Reading a nanobody interface on a Citrus methyltransferase-like protein

The target is a Citrus protein annotated as containing a 25S rRNA (uridine-N(3))-methyltransferase BMT5-like domain, and the sequence here may be just one domain of it. The binder is a nanobody.

Target sequence: METETEKWSNHYSSKQRILLVGEGDFSFSLCLAREFGFAHNMVATCLDTQETIANKYSNAVDNVRELEERGCLVFYGVDAMQMSQHFFLRTHKFDRVIYNFPHVGFIFRENSYCQIQLNKELVKGFLRNAKLLLKEENGEIHVTHKEGDPYNKWELVKKAEKIGLTLQEVVPFCKQDYPGYDNKRAQGYLSDAPFHIGDSSTYKFRLFPQNGK

Starting nanobody: DVQLVESGGGLVQPGGSLRLSCAASGRTISTDSVGWFRQAPGKAREFVVAILGNGRTIDAVSLEGRFTISRDNAKNTVYLQINSLRPEDTAVYYCASVPGSLSSGGLFNSDLAYWGQGTLVTVSS

Predicted structure:
Amino acid sequence: METETEKWSNHYSSKQRILLVGEGDFSFSLCLAREFGFAHNMVATCLDTQETIANKYSNAVDNVRELEERGCLVFYGVDAMQMSQHFFLRTHKFDRVIYNFPHVGFIFRENSYCQIQLNKELVKGFLRNAKLLLKEENGEIHVTHKEGDPYNKWELVKKAEKIGLTLQEVVPFCKQDYPGYDNKRAQGYLSDAPFHIGDSSTYKFRLFPQNGK
Amino acid sequence: DVQLVESGGGLVQPGGSLRLSCAASGRTISTDSVGWFRQAPGKAREFVVAILGNGRTIDAVSLEGRFTISRDNAKNTVYLQINSLRPEDTAVYYCASVPGSLSSGGLFNSDLAYWGQGTLVTVSS
């Protein structure tokens, strides 16, 4: 009757095995799943429990229901800093591992030494775990990250290079390219409200550089 | 009291087949997500295959489709069919169940799942 036609949403293909990490209300995952039409190659994860997500985010229950109807696997309670030990995830390798706007939550002021160190540890732990879940030849880790102070102090690229990842590309992030995506607050006041994502970029990392470098 | 009891393990030759059973008591598991896991000596427990509450099956890609899960609701039992057995399949096999599955994630959270005590499979020539 029909052959599945590859569908694209920006950097992502319906034929790629995609792991989404640190989802809030799952609106980014749902955006991809809707563009693809089906989501059997997608695994979407968040740190919070199922109960916490339902309480934190007004649309999360409906988003997850639609994701699962489209074939996406949804895992709760997945710590990005330990996810390589997850029973299911460690039995698979991914073409893409995506973490949009990693953040520990607002424990201290954003520009304070303590807050920056907590966020640096999150990014370091995520990158170590994501590296172990990548397909060697074509796997990429995509981190969408704010530009400028204090976000430049997280030293994202330096941390990735220290563990043997290579920065392949940096592209501007445009939220409008992902209809329905809301970057919800991780913790604190008004967690169901989107936060401002000024200038930001998607950083693409590989185990082995393409094109001879 | 909810109990899952695995059975059907034993000694089997390479290339052979084996069928494991996971019988539940204390609750009906017909709409649970139920999975099989295994733990070889000296290794961490690993995921094998699951049947979700909606009937969808998922498996560990590294096992090359040799493991098939099925459900018999009349007997409140889930089965694991293992084909083309290899020495590296030697392990204790466990079943796990999560009630009222609204999400695939609960099966992989050991605090939310009911677990059996395991049945030993030994593959030796």
């Amino acid at each position: 009757m029909e052959t599945e036609t590859e569908k694209w949403s920006n950097h992502y293909s319906s034929k790629q095995r995609i792991l989404l990490v640190g989802e809030g209300d799952f609106s980014f995952s749902l955006c991809l799943a809707r563009e693809f039409g089906f989501a059997h190659n997608m695994v979407a994860t968040c740190l919070d429990t199922q109960e916490t997500i339902a309480n934190k985010y007004s649309n999360a229950v409906d988003n997850v229901r639609e994701l699962e109807e489209r074939g996406c696997l949804v895992f709760y309670g997945v710590d990005a800093m330990q996810m390589s030990q997850h029973f299911f995830l460690r039995t698979h390798k991914f073409d893409r591992v995506i973490y949009n706007f990693p953040h520990v939550g607002f424990i201290f002021r954003e520009n304070s030494y303590c807050q920056i160190q907590l966020n640096k540890e999150l990014v370091k732990g995520f990158l170590r775990n994501a590296k172990l879940l990548l397909k060697e030849e074509n796997g990429e880790i995509h981190v969408t990250h704010k530009e400028g102070d204090p976000y430049n102090k997280w030293e994202l690229v330096k941390k990735a290079e220290k563990i043997g990842l290579t920065l392949q590309e940096v592209v501007p992030f445009c939220k409008q390219d992902y209809p329905g995506y809301d970057n919800k607050r991780a913790q604190g006041y008004l967690s169901d409200a989107p936060f401002h994502i000024g200038d930001s970029s998607t950083y693409k990392f590989r185990l082995f550089p393409q094109n001879g470098k | 009291d909810v109990q899952l009891v695995e059975s059907g393990g034993g000694l089997v030759q390479p290339g052979g087949s084996l069928r494991l059973s996971c019988a539940a008591s204390g609750r009906t598991i017909s709409t649970d997500s139920v999975g099989w896991f295994r733990q070889a000596p000296g290794k961490a427990r690993e995921f094998v295959v699951a049947i979700l509450g909606n009937g969808r099956t998922i498996d560990a890609v590294s096992l090359e489709g040799r493991f098939t899960i099925s459900r018999d609701n009349a007997k409140n039992t889930v089965y694991l069919q293992i084909n083309s057995l290899r020495p590296e399949d030697t392990a204790v096999y466990y079943c796990a169940s999560v009630p009222g599955s609204l999400s695939s994630g609960g099966l992989f959270n050991s605090d939310l799942a009911y677990w059996g005590q395991g049945t030993l499979v030994t593959v030796s020539s």

The target's site includes a strand from L73 to Y76, the helical residues E68, F88, R90 and T91, and the loop residues H40, G71, F87 and H92. Numbering runs sequentially along each chain and follows no antibody scheme. All structures and binding outcomes here are computed, and none has been checked by experiment.

At the start, the nanobody's framework residues F37, R45 and F47 gather around target F87, while its A60 and V61 meet target T91 and H92. The binding loop CDR2 contributes R56 and I58, and CDR3 contributes S103 and F108. Each mutant is compared with the parent, meaning the best design so far.

What happens with a swap of F to E at position 108, in CDR3?

Prediction: The modelled interaction gets weaker, and the parent stays. Binder F108 lies against target F75, H86, F87 and F88, whereas the mutant cannot be placed reliably. A charged carboxylate is probably a poor substitute for a nonpolar ring among these aromatic side chains.

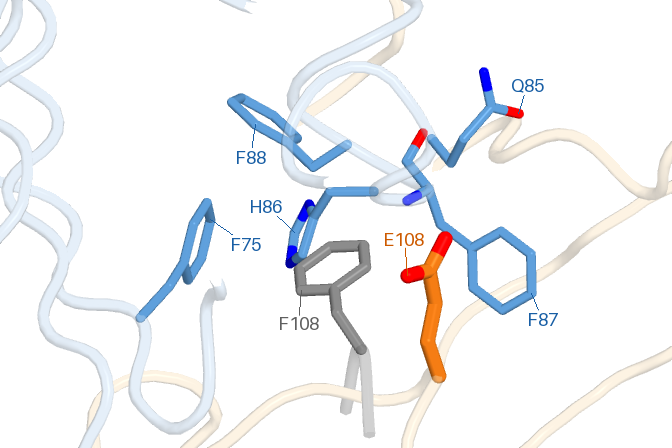
F to E at position 108 near target F75, H86, F87 and F88, with the old side chain gray, the new one orange and target residues blue. Throughout, dashed lines are the polar contacts of just the one model drawn; the discussion ignores those that don't recur across predictions.

How does the binder fare with L to F at position 52, in CDR2, and L to S at position 102, in CDR3?

Prediction: Predicted affinity decreases, so neither swap is kept. Binder L52 only grazes target L73, and binder L102 grazes target Q50. The mutant has no dependable binding position, and such light contacts do not reveal which swap is responsible.

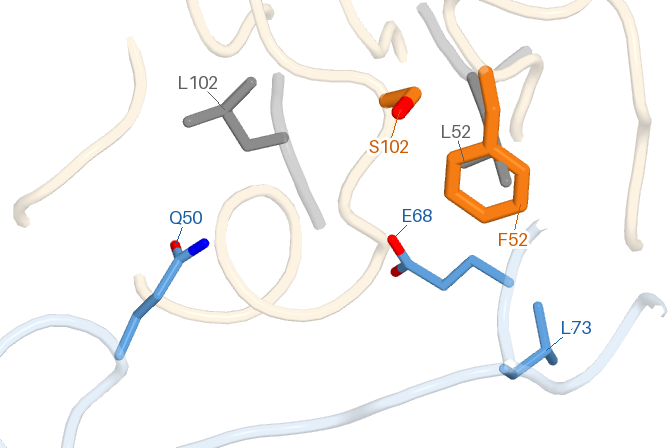
L to F at position 52 and L to S at position 102, with target Q50, E68 and L73.

What about G to S at position 106 together with S to I at position 110, both in CDR3?

Prediction: Predicted affinity increases greatly, and this mutant becomes the parent. Neither old residue touches the target steadily. Now binder S106 brushes target Q50 and binder I110 brushes target F87. Serine may restrain the loop, and isoleucine may add nonpolar cover to the ring, but these faint contacts hardly explain so large a gain, and neither swap can be credited alone.

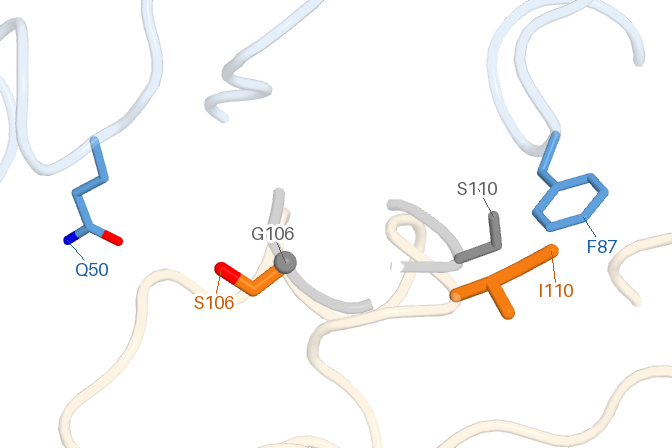
G to S at position 106 and S to I at position 110, with target Q50 and F87.

What does F to P at position 108 do?

Prediction: The modelled interaction gets much weaker, and the swap is dropped. In this parent, F108 nestles against target F75, H86 and F88. With proline, no trustworthy complex emerges, plausibly because it lacks the reach of the aromatic ring and also constrains the backbone.

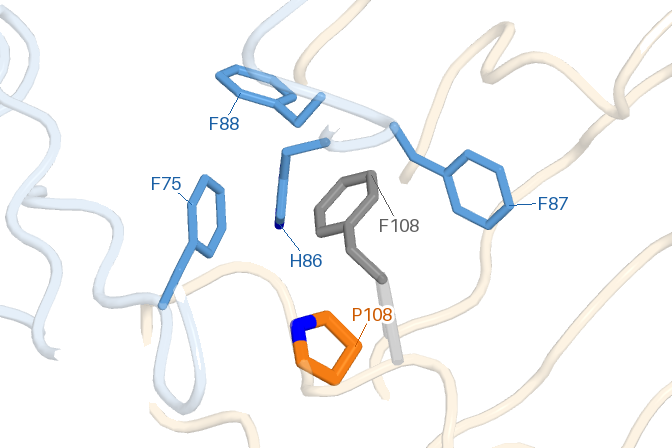
F to P at position 108, with target F75, H86, F87 and F88.

How does R to T at position 56, in CDR2, turn out?

Prediction: Predicted affinity decreases sharply, so arginine stays. Binder R56 hydrogen bonds to the backbone of target H40 and G71 and also rests against H40. The mutant's placement is uncertain. Threonine can donate a hydrogen bond, but it is probably too short to bridge these residues.

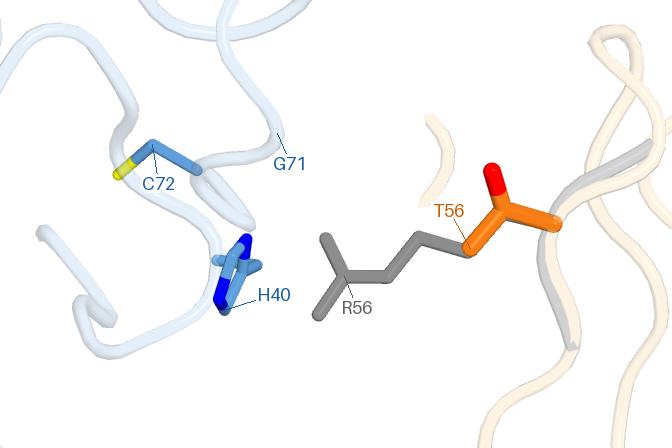
R to T at position 56, with target H40, G71 and C72.

What follows from pairing R to E at position 56 with I to F at position 110?

Prediction: The pair makes the modelled interaction far weaker and is discarded. The swaps replace both the arginine that bonds to target H40 and G71 and the isoleucine that skims target F87. No convincing arrangement is found, and this mutant alone cannot separate the two effects.

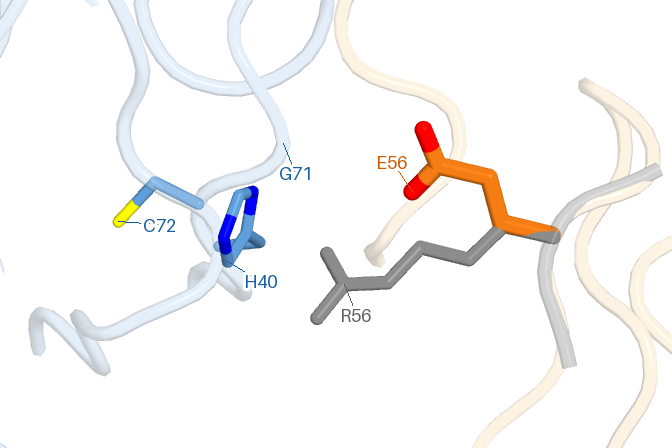
R to E at position 56 in the double mutant, with target H40, G71 and C72.

And R to E at position 56 by itself?

Prediction: There is a large decrease in predicted affinity, and the parent is unchanged. This swap is enough to leave the complex unresolved, so the effect of phenylalanine at 110 remains unknown. Arginine donates hydrogen bonds to backbone carbonyl oxygens, a job that the shorter, negatively charged glutamate presumably cannot take over.

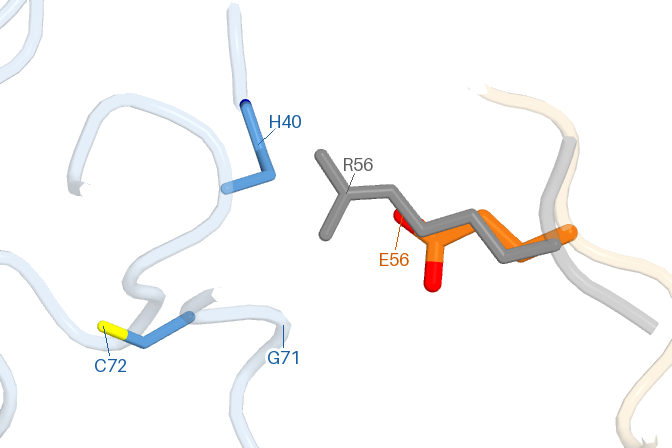
R to E at position 56, with target H40, G71 and C72.

What if CDR2 takes L to R at position 52 and D to N at position 59?

Prediction: The modelled interaction weakens greatly, and both swaps are left behind. In the parent, L52 lightly touches target L73 and D59 lightly touches target H92. The mutant has no reliable fit. Adding a positive charge while removing a negative one could disturb the loop, but the contacts do not settle the cause.

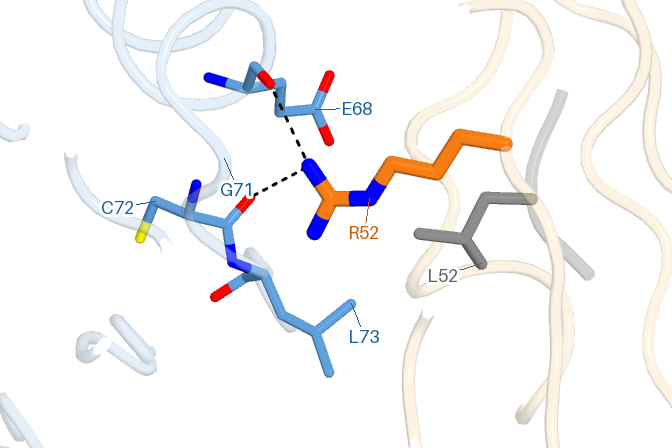
L to R at position 52, with target E68, G71, C72 and L73.

What comes of R to G at position 56 combined with F to T at position 108?

Prediction: Predicted affinity decreases steeply, and the parent stands. Glycine has no side chain to reach target H40 and G71, and threonine has no ring to lay against target F75, H86 and F88. The mutant cannot be positioned with any certainty, and either loss, or both, could be the reason.

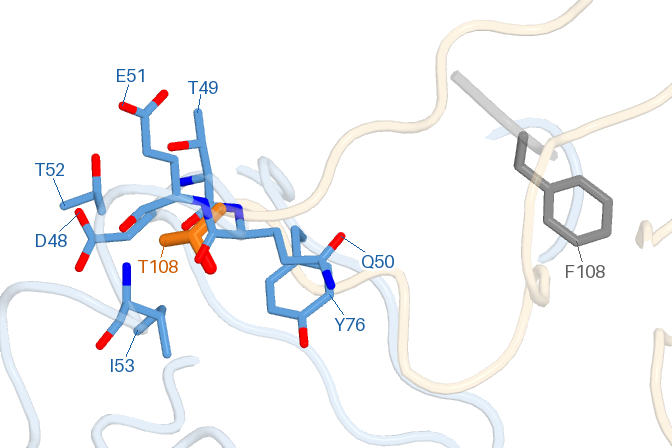
F to T at position 108 in the double mutant, overlaid on the parent's pose, with target D48 to I53 and Y76.

Where does S to G at position 103, in CDR3, lead?

Prediction: Predicted affinity decreases, and serine is retained. Binder S103 hydrogen bonds to target E68 and the V74 backbone, and sits against Y76. Glycine keeps only a glancing contact with E68. Its neighbours step in, with binder S104 bonding to E68 and binder G105 to the V74 backbone, but these new hydrogen bonds apparently fail to repay the loss.

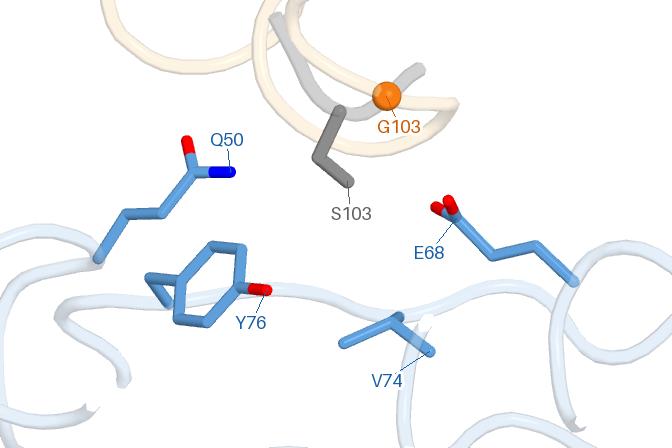
S to G at position 103, with target Q50, E68, V74 and Y76.

How does I to V at position 58, in CDR2, compare?

Prediction: The modelled interaction is about the same, and the parent keeps isoleucine. Valine is one carbon smaller but still rests on target L73 and F88, which suggests that either branched nonpolar side chain serves. Binder V61 gains a backbone hydrogen bond with target T91, without a clear net benefit.

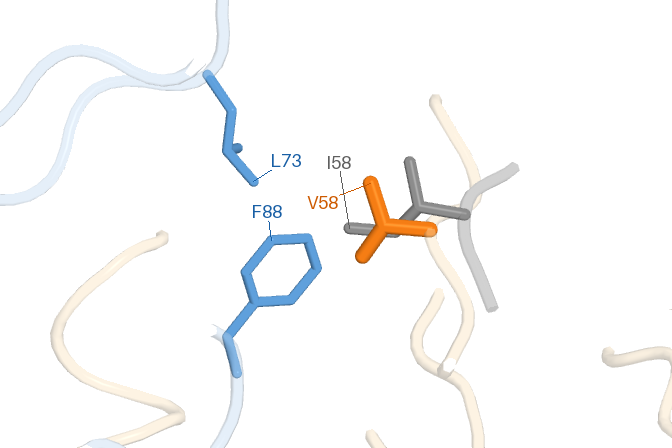
I to V at position 58, with target L73 and F88.

What is the effect of F to H at position 108?

Prediction: A large decrease in predicted affinity rules the swap out. The mutant finds no credible seat on the target. Histidine is aromatic, but its smaller, more polar ring probably covers target F75, H86 and F88 less well than phenylalanine does.

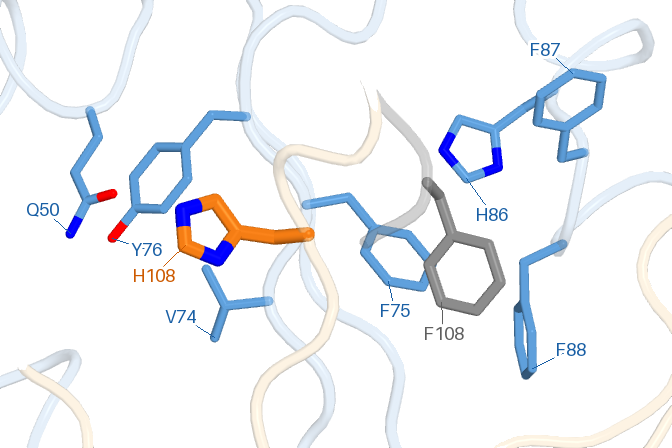
F to H at position 108, with target F75, H86, F87 and F88.

How about F to Y at position 108?

Prediction: The modelled interaction becomes far weaker, so phenylalanine remains. Tyrosine adds only a hydroxyl to the ring that meets target F75, H86 and F88, yet the complex is no longer well defined. That polar tip may be crowded, or buried without a hydrogen bond partner.

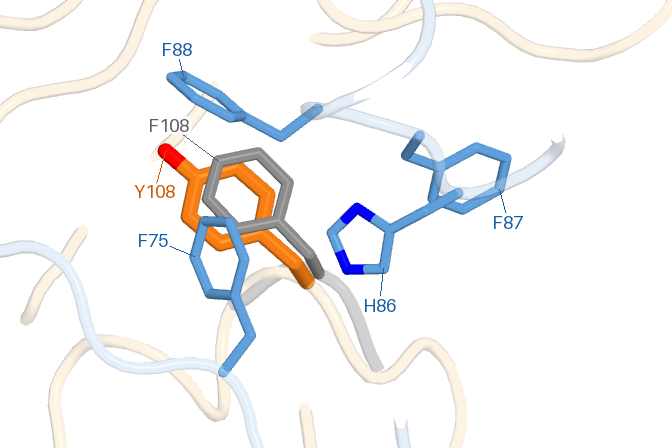
F to Y at position 108, with target F75, H86, F87 and F88.

What does S to P at position 104, in CDR3, bring?

Prediction: Predicted affinity increases, and this mutant is the new parent. Serine and proline both just skim target E68, and binder S103 loses its contact with target Y76, so the contacts do not explain the gain. Proline may stiffen the loop in a suitable shape.

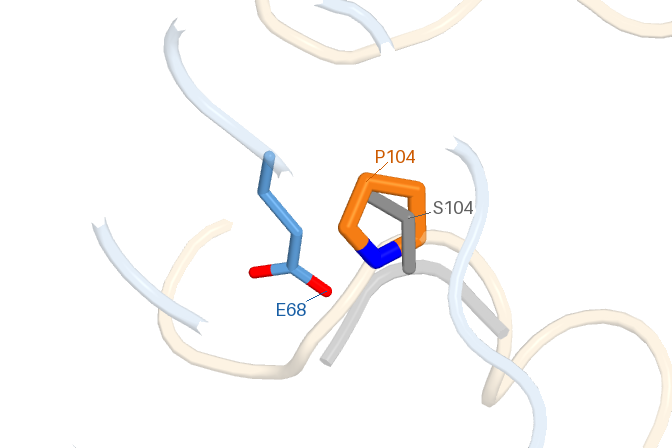
S to P at position 104, with target E68.

What happens with F to W at position 108?

Prediction: The modelled interaction gets stronger, and the swap is kept. Phenylalanine lies against target F75, H86 and F88, while tryptophan lies against F75, F87 and F88. Its broad, mostly nonpolar double ring seems to suit these three phenylalanines, offering more surface than histidine without tyrosine's projecting hydroxyl.

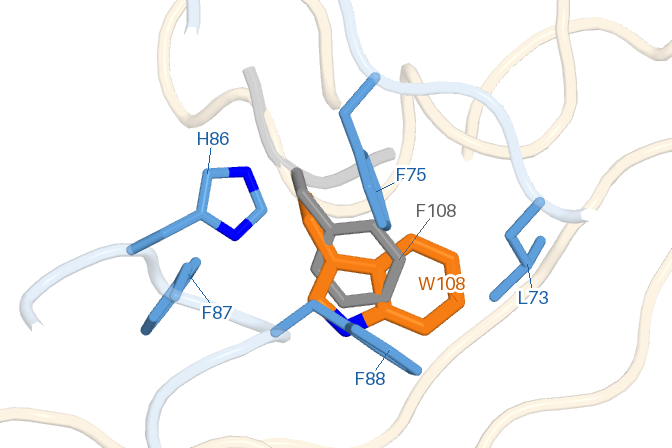
F to W at position 108, with target L73, F75, H86, F87 and F88.

This mutant is the best design overall, carrying S to P at position 104, G to S at position 106, F to W at position 108 and S to I at position 110. Its predicted affinity is far above that of the start, though confidence in the modelled interface is only moderate.

Final nanobody: DVQLVESGGGLVQPGGSLRLSCAASGRTISTDSVGWFRQAPGKAREFVVAILGNGRTIDAVSLEGRFTISRDNAKNTVYLQINSLRPEDTAVYYCASVPGSLSPGSLWNIDLAYWGQGTLVTVSS

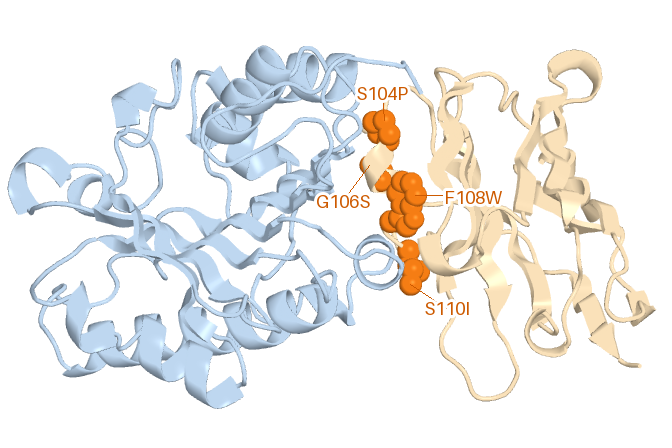
The whole final complex, with the target pale blue, the binder pale orange and the side chains that differ from the start as orange spheres.

The predictions favor a binder that covers target F75, F87 and F88 with nonpolar surface. Position 108 does best with tryptophan, then phenylalanine, and fares poorly with glutamate, proline, histidine or tyrosine. Binder F37, R45, I110 and W115 surround target F87, while binder F47 and residues 59 to 61 meet target T91 and H92. Isoleucine or valine at 58 serves against target L73 and F88.

Among the polar contacts, the predictions favor arginine at 56 to reach the backbone of target H40 and G71, and serine at 103 to bond with target E68. They also favor proline at 104 and the pairing of serine at 106 with isoleucine at 110. They argue against short or acidic side chains at 56 and against glycine at 103.